Engineer: The target is an acetyltransferase (GNAT) family protein from Glycomycetaceae.

Target sequence: MTLTTWYFEMRDRVGLNPAKAPAEPVSLVRAEIPSTAFSRFLYTAVGGDWNWTDRLVWSEAEWRAYLERPGVETWVGYVRGTPIGFAELDGTSPHEVELAYFGLLPDFIGRGFGGHLLTEAIAKAWTLHTRWPAIESPQRVWGHTCTDDSPVALRNYESRGFRVYRTEES

Starting minibinder sequence: MATAEIRKDRDYGIAEVIVRIGGKRMKFVVFLKDEEGRPKTVKELLEDAARKLSKIPGEDEFKRRFYRIVAAVR

Predicted starting complex, target first:
């Protein structure tokens, strides 16, 4: 089986194409206090179906050191107090923000939340510099997805205005 | 294509080891100094990432190719 990985980017905030908001309101809240247990939970609960593996072996200390860096943000969507999905933004590289992880918890897939949560995460990526004094306005938001991820993931990213700029195959 | 990139953050004492092999991308966080407080070499940083990779089930081809990269570094 061939693994294909697509790298996508948005180079102007005006390129964001918002998804339709779901009928049920979604509260987007940043986890401002680093919590290794919470981040590990989000990673495993969302990534378990999509073969997310690299962070499974991170120690508590490594998680903490990573999460405490200025520009690393964990944004969680809630519906009536229940977490439904998350995005992790990594603004630690100059002039860009990586959408490092994004996804829905399994019970919320296919219910119209994915496009909206992604829209909100991209908006937060473009404004990341307003939350961190030493970080300048990003010139680019980027990420990657692969054939192991949800079969609709690339379509969701492209629908928001991302464009694929590199493809890698095994 | 098989690459390993190291991005250091000296303020937080870590490096990100980003490995791209066969289209798959993995990121490992490792510390810049050993237990004695001595700075790690590039090879030592890669060896730390390799130890972490060895604990992930499967991924045999990814492992084989990354271990070859690590062995080639002086």
């Amino acid at each position: 089986m061939t693994l294909t990985t697509w790298y996508f980017e948005m180079r102007d905030r005006v390129g964001l194409n918002p998804a339709k908001a779901p009928a049920e309101p979604v509260s987007l809240v940043r986890a401002e206090i680093p919590s290794t247990a919470f981040s590990r939970f989000l990673y495993t609960a969302v990534g378990g179906d999509w073969n997310w593996t690299d962070r499974l072996v991170w120690s508590e200390a490594e998680w903490r050191a990573y999460l405490e860096r200025p520009g690393v943000e964990t944004w969680v969507g809630y519906v009536r107090g229940t977490p439904i999905g998350f995005a992790e933004l990594d603004g630690t590289s100059p002039h860009e923000v990586e959408l490092a992880y994004f996804g829905l918890l399994p019970d919320f897939i296919g219910r119209g939340f994915g496009g909206h949560l992604l829209t909100e995460a991209i908006a937060k990526a473009w404004t990341l510099h307003t939350r961190w004094p030493a970080i300048e306005s990003p010139q680019r938001v980027w990420g990657h997805t692969c054939t192991d991820d949800s079969p609709v993931a690339l379509r969701n990213y492209e629908s928001r205005g991302f464009r694929v700029y590199r493809t890698e195959e095994s | 294509m098989a690459t390993a990139e190291i991005r250091k953050d000296r303020d937080y004492g870590i490096a990100e080891v980003i490995v791209r092999i066969g289209g798959k991308r993995m990121k490992f966080v490792v510390f810049l100094k050993d237990e004695e407080g001595r700075p790690k070499t590039v090879k030592e940083l890669l060896e730390d990432a390799a130890r972490k990779l060895s604990k992930i089930p499967g991924e045999d081809e990814f492992k084989r190719r990354f271990y070859r990269i690590v062995a080639a570094v002086r």

Analyst: Every structure and binding outcome here comes from computation, with none measured by experiment.

Engineer: What does D9Y do in the binder's first strand?

Analyst: Predicted affinity falls. Binder D9 lies against target R69 and forms a salt bridge with it. Tyrosine replaces that charge with a large ring bearing a hydroxyl, but the variant cannot be placed reliably on the target, so the cause is unclear. The starting design remains the parent, the design on which new swaps are made.

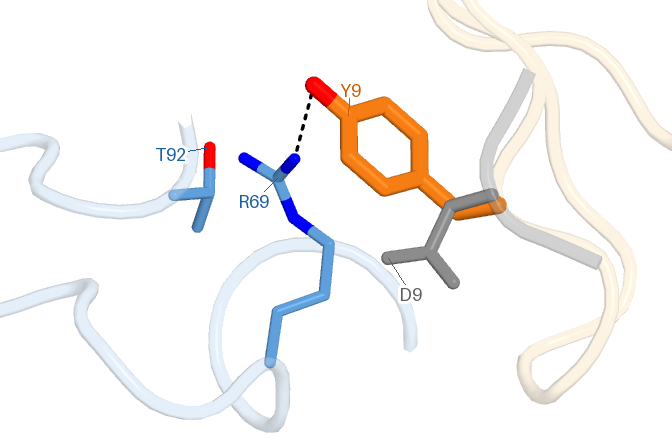
D9Y beside target R69 and T92, with the old side chain in gray, the new one in orange and target residues in blue. These views use one predicted model apiece and draw its polar contacts as dashes; a bond that most other predictions lack is treated as absent in the text.

Engineer: And D9F, at the same position?

Analyst: The modelled interaction is about the same, so the swap is not kept. F9 gives up the salt bridge but rests against target R69 and T92. Binder R7 gains a hydrogen bond to target T92, while binder Y12 loses contact with target E68, and binder I14 with target R69. The gains and losses may cancel, and a negative charge here appears dispensable.

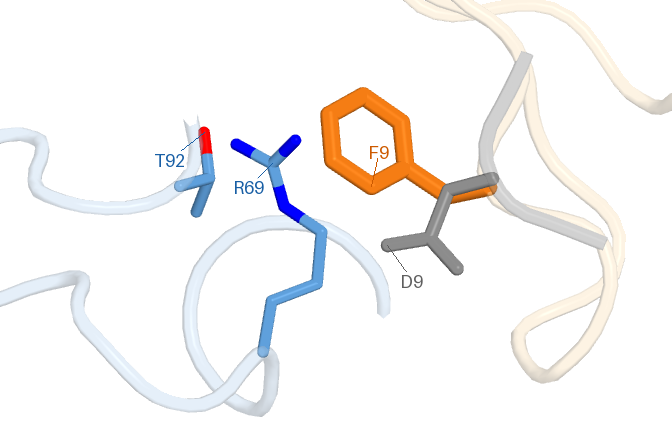
D9F with target R69 and T92.

Engineer: How does K52W fare in the binder's first helix?

Analyst: It is inferior by the score and is dropped. Binder K52 forms a salt bridge with target E62, which a bulky, neutral tryptophan cannot do. Either the lost charge or the added size could be responsible, as no dependable bound structure emerges.

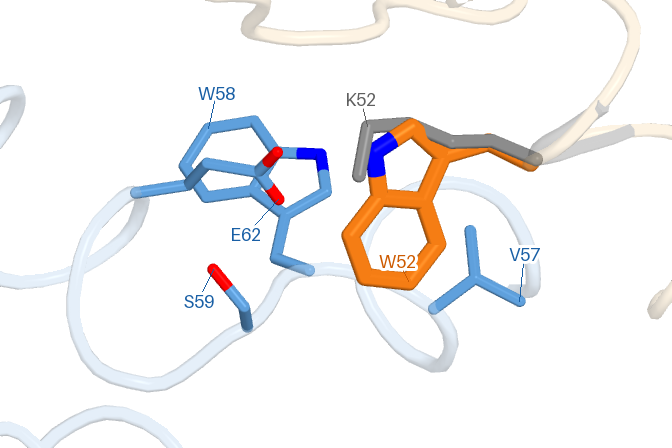
K52W laid onto the parent's pose, with target V57, W58, S59 and E62.

Engineer: What about F31V in the third strand?

Analyst: The modelled interaction gets weaker, and the parent stays. Binder F31 covers target A61 and E62. The variant's placement is uncertain, but valine is probably too short to span the surface that the ring covers.

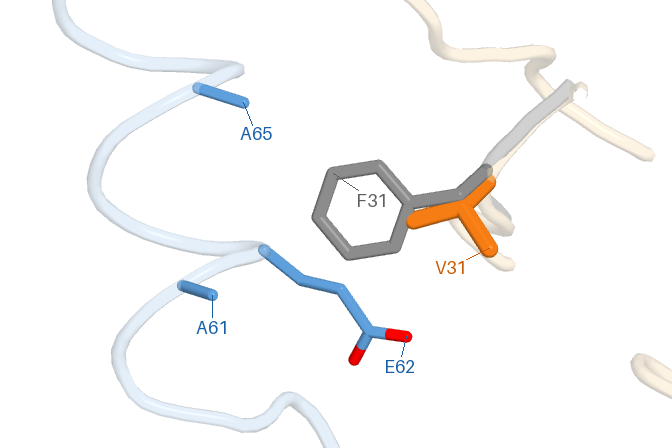
F31V near target A61, E62 and A65.

Engineer: What happens with R7K/K24R?

Analyst: Predicted affinity rises, and this variant becomes the parent. In the first strand, binder residue 7 only grazes target S93 before and after. In the third, R24 keeps the lysine's packing against target L3 and its salt bridge with D148, and adds hydrogen bonds to target T53 and the backbone of N51. Arginine's broader array of hydrogen bond donors plausibly explains the gain, though neither swap is tested alone.

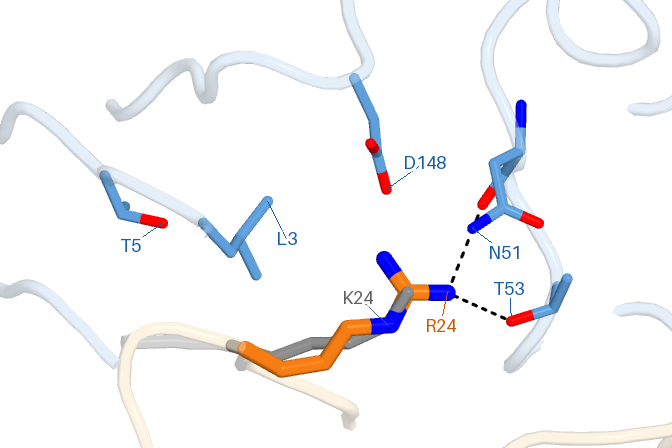
K24R among target L3, T5, N51, T53 and D148.

Engineer: How does G22D/V29F compare with that parent?

Analyst: It is far inferior by the score, with no trustworthy pose, and both swaps are discarded. Binder G22 sits in a loop, sharing a backbone hydrogen bond with target S170. Binder V29, in the third strand, nestles against target W58, E62 and Y66. Aspartate may strain a turn suited to glycine, or phenylalanine may crowd the valine's site, but the effects cannot be separated.

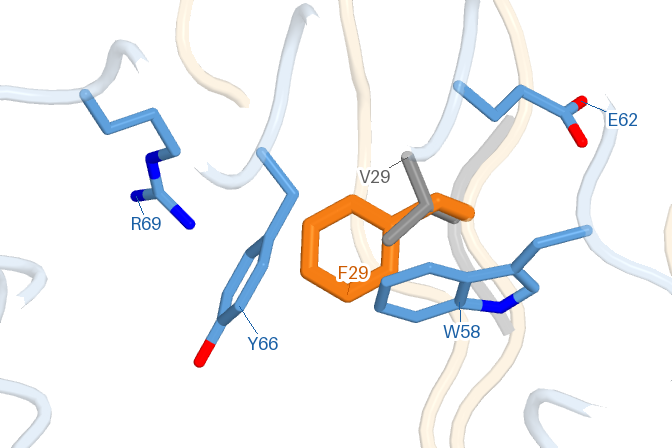
V29F with target W58, E62, Y66 and R69.

Engineer: What comes of D60E in the second helix?

Analyst: Predicted affinity is essentially unchanged, and the parent keeps D60. Neither side chain makes lasting contact with the target, so a slightly longer acid presumably has little to act on.

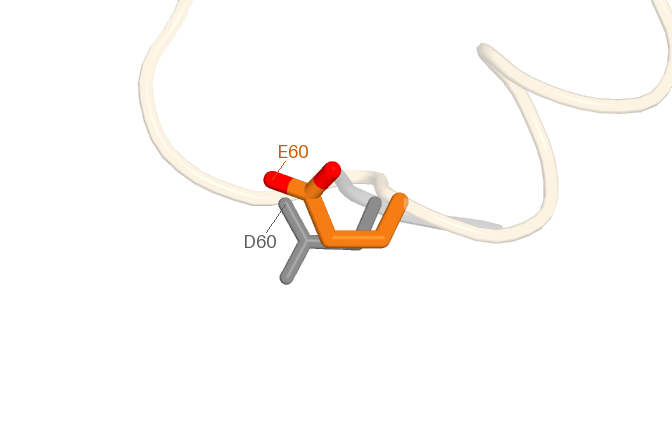
D60E, with no target residue close enough to draw.

Engineer: And Y12E/R25Q?

Analyst: The modelled interaction gets much weaker, so the parent stands. Binder Y12, in a loop, lies across target E68, R69 and P70. Binder R25, in the third strand, leans on target Y7 and H144 and forms a salt bridge with E98. The variant has no reliable pose. Removing the ring, shortening and neutralizing the arginine, or both could account for that.

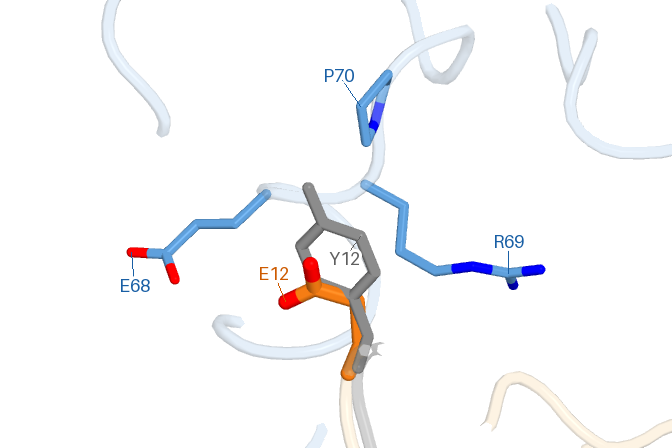
Y12E laid onto the parent's pose, with target E68, R69 and P70.

Engineer: What does R25Q/K52R give?

Analyst: Predicted affinity falls sharply, and neither swap is kept. Glutamine cannot reproduce binder R25's salt bridge with target E98, whereas arginine retains the charge that binder K52 offers target E62. R25Q is the common suspect in this variant and the previous one, but with no settled pose and no test of it alone, K52R cannot be cleared.

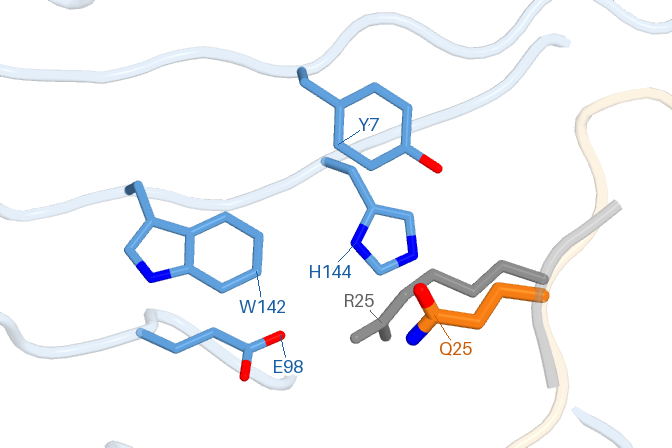
R25Q near target Y7, E98, W142 and H144.

Engineer: How about F62T in the binder's second helix?

Analyst: The modelled interaction gets much stronger, making this the new parent. Neither the phenylalanine nor the threonine touches the target consistently, so the contacts do not explain it. Trading a large hydrophobic ring for a small polar group might alter how the binder's own fold settles, but that is conjecture.

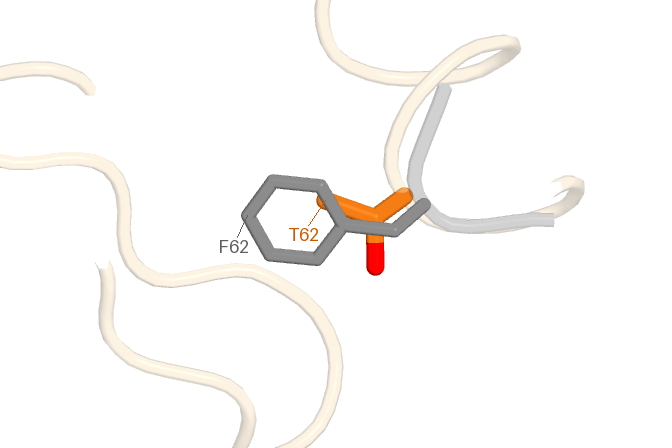
F62T, with no target residue near enough to show.

Engineer: What is the result of I14Y/G22Q?

Analyst: That variant is far inferior by the score and is set aside. Binder I14, in the second strand, fits against target A65 and R69, and binder G22 has its backbone bond to target S170. The new contacts cannot be assigned with confidence. Tyrosine may be too large, or the loop may need glycine, although both swaps of G22 come with another change.

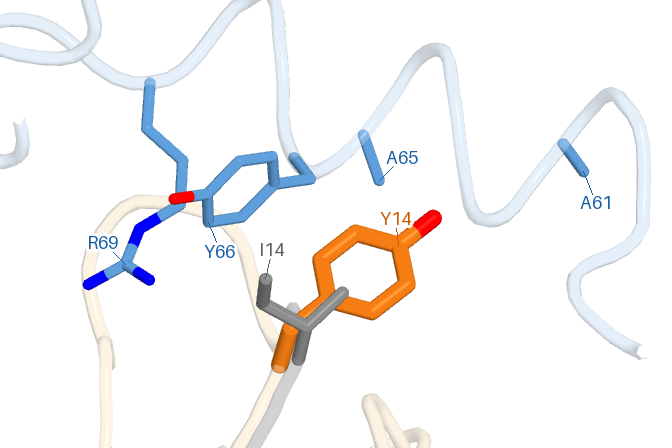
I14Y with target A61, A65, Y66 and R69.

Engineer: What does R25Y do on its own?

Analyst: Predicted affinity holds about level, and R25 stays. Tyrosine loses the salt bridge with target E98 but still lies against target Y7 and H144. This suggests that covering those rings is a substantial part of the position's job, one that either an aromatic ring or arginine's flat end can do.

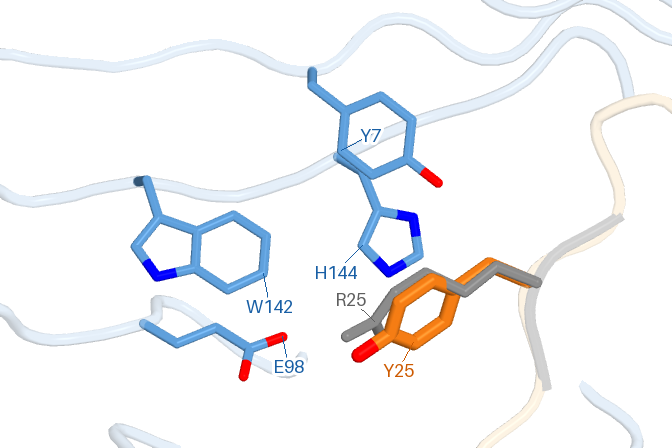
R25Y beside target Y7, E98, W142 and H144.

Engineer: And I56R, in the loop after the first helix?

Analyst: Predicted affinity falls steeply, so I56 is retained. The isoleucine sits against target T53 and V57, while the variant finds no convincing bound arrangement. A long, charged side chain is probably a poor match for the methyl groups on that patch.

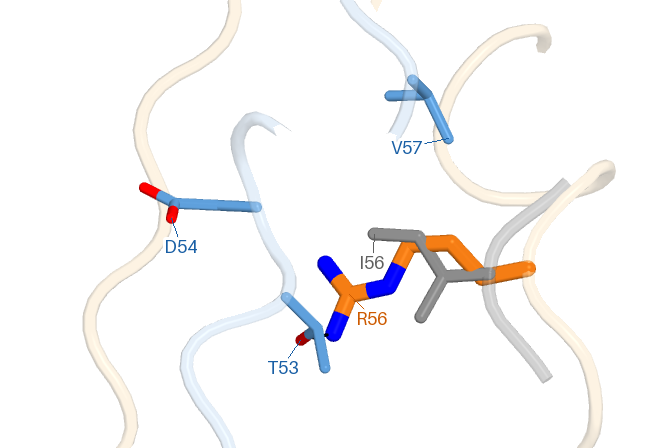
I56R near target T53, D54 and V57.

Engineer: How does Y12D turn out?

Analyst: The modelled interaction gets much weaker, and the swap is rejected. Binder D12 still touches target R69 and even forms a salt bridge with it, but the tyrosine's contacts with target E68 and P70 disappear. Binder I14 also loses its packing with target A65, and binder K27 with target W58. A new charge pair apparently cannot replace the ring's broad coverage, which may help seat neighboring strands.

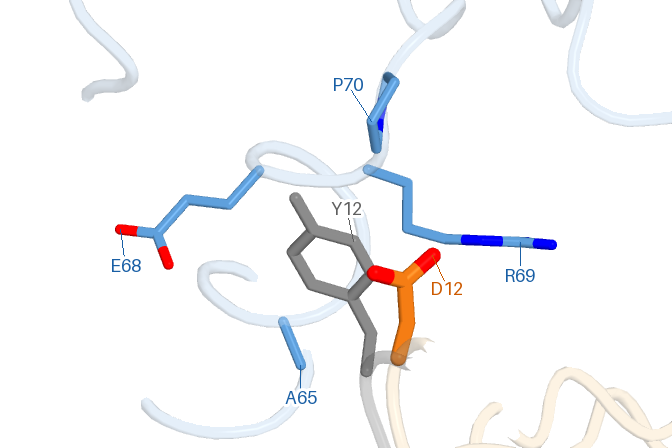
Y12D with target A65, E68, R69 and P70.

Engineer: What about R20Y in the second strand?

Analyst: It is superior by the score and becomes the parent. Binder R20 has a salt bridge with target E168 but also sits near the positive charge of target R166. Y20 only brushes target Y7 and R166, and binder G22 loses its backbone bond to target S170. Since bonds are lost and little contact is gained, relief of charge repulsion is a likely explanation.

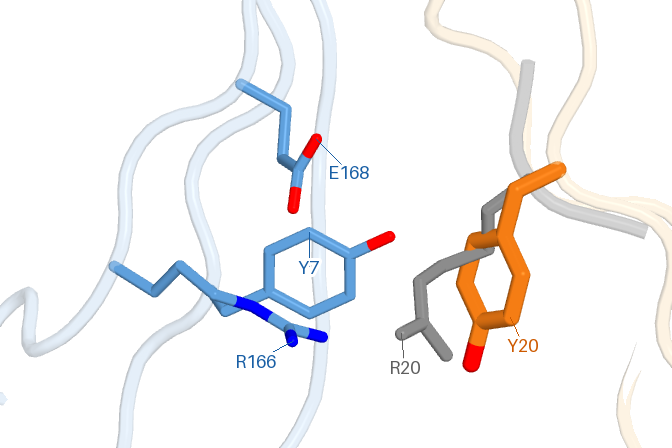
R20Y beside target Y7, R166 and E168.

Engineer: What does R25Y do in this parent?

Analyst: Here predicted affinity falls, so R25 is kept. As before, tyrosine preserves the packing with target Y7 and H144 and forfeits the E98 salt bridge. This time binder Y20 settles against target Y7, and binder K7 loses a hydrogen bond it has to target T92 in the parent. The cost of the swap seems to depend on its neighbors.

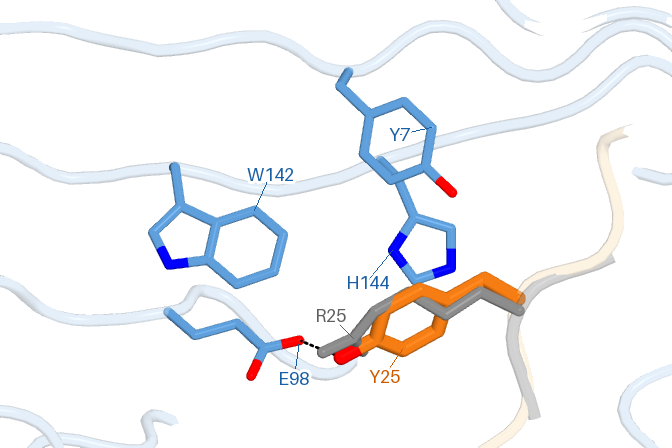
R25Y with target Y7, E98, W142 and H144.

Engineer: How does D9F/K55L fare?

Analyst: The modelled interaction gets stronger, and both swaps are carried forward. F9 again exchanges a salt bridge for packing across target R69 and T92. In the first helix, L55 presses against target V57, which the lysine hardly reaches. Binder K52 gains a hydrogen bond to the backbone of target V57, and binder K7 no longer sits near the like charge of target R69. D9F alone makes little difference in the starting design, which points toward the leucine, but the parent has changed since, so the credit is uncertain.

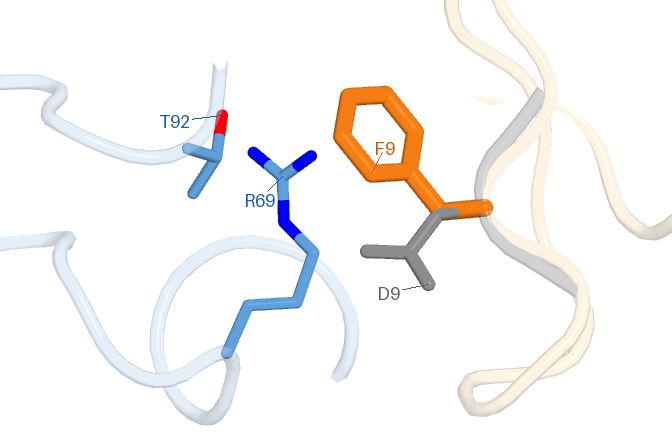
D9F beside target R69 and T92.

Engineer: Which design is best overall?

Analyst: The one carrying R7K/D9F/R20Y/K24R/K55L/F62T. It is far superior to the start by the score, and its interface is predicted with confidence.

Final sequence: MATAEIKKFRDYGIAEVIVYIGGRRMKFVVFLKDEEGRPKTVKELLEDAARKLSLIPGEDETKRRFYRIVAAVR

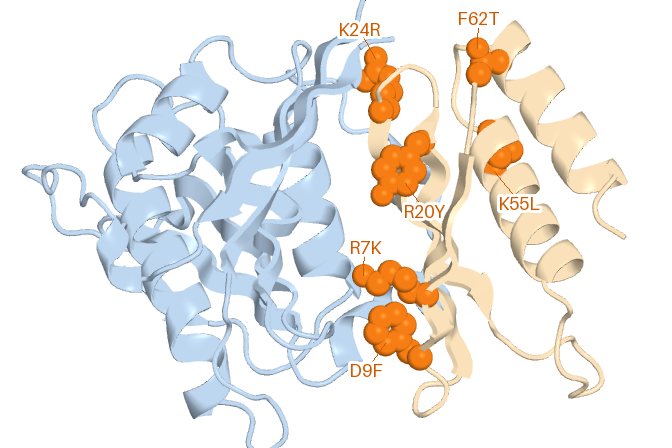
The whole final complex, with the target in pale blue, the binder in pale orange and side chains that differ from the start as orange spheres.

Engineer: What does this target want from a binder?

Analyst: The predictions favor a third strand that offers positive side chains to the target's acids. Binder R24 pairs with target D148, R25 with target E98, and K27 with target D90 and E98. R25 also covers target Y7 and H144, while K27's backbone hydrogen bonds to target D54 and W58. From the first helix, binder K52 pairs with target E62.

Around those charges, they favor well-fitted nonpolar packing. That means aromatic rings at binder positions 9 and 12 around target R69, and another at 31 over target A61, E62 and A65. Aliphatic side chains suit the rest: binder I14 against target A65, V29 against target W58 and Y66, and L55 and I56 against target V57. They also prefer neutral tyrosine to arginine at binder position 20, near target R166, and threonine at binder position 62, for reasons the contacts leave open.

They disfavor an acid in place of binder Y12, valine at 31, tryptophan at 52, arginine at 56, and tyrosine at 9 or, alongside Y20, at 25. Replacing binder G22, enlarging I14 or V29, and introducing Q25 or R52 also look risky, though that evidence comes only from paired swaps.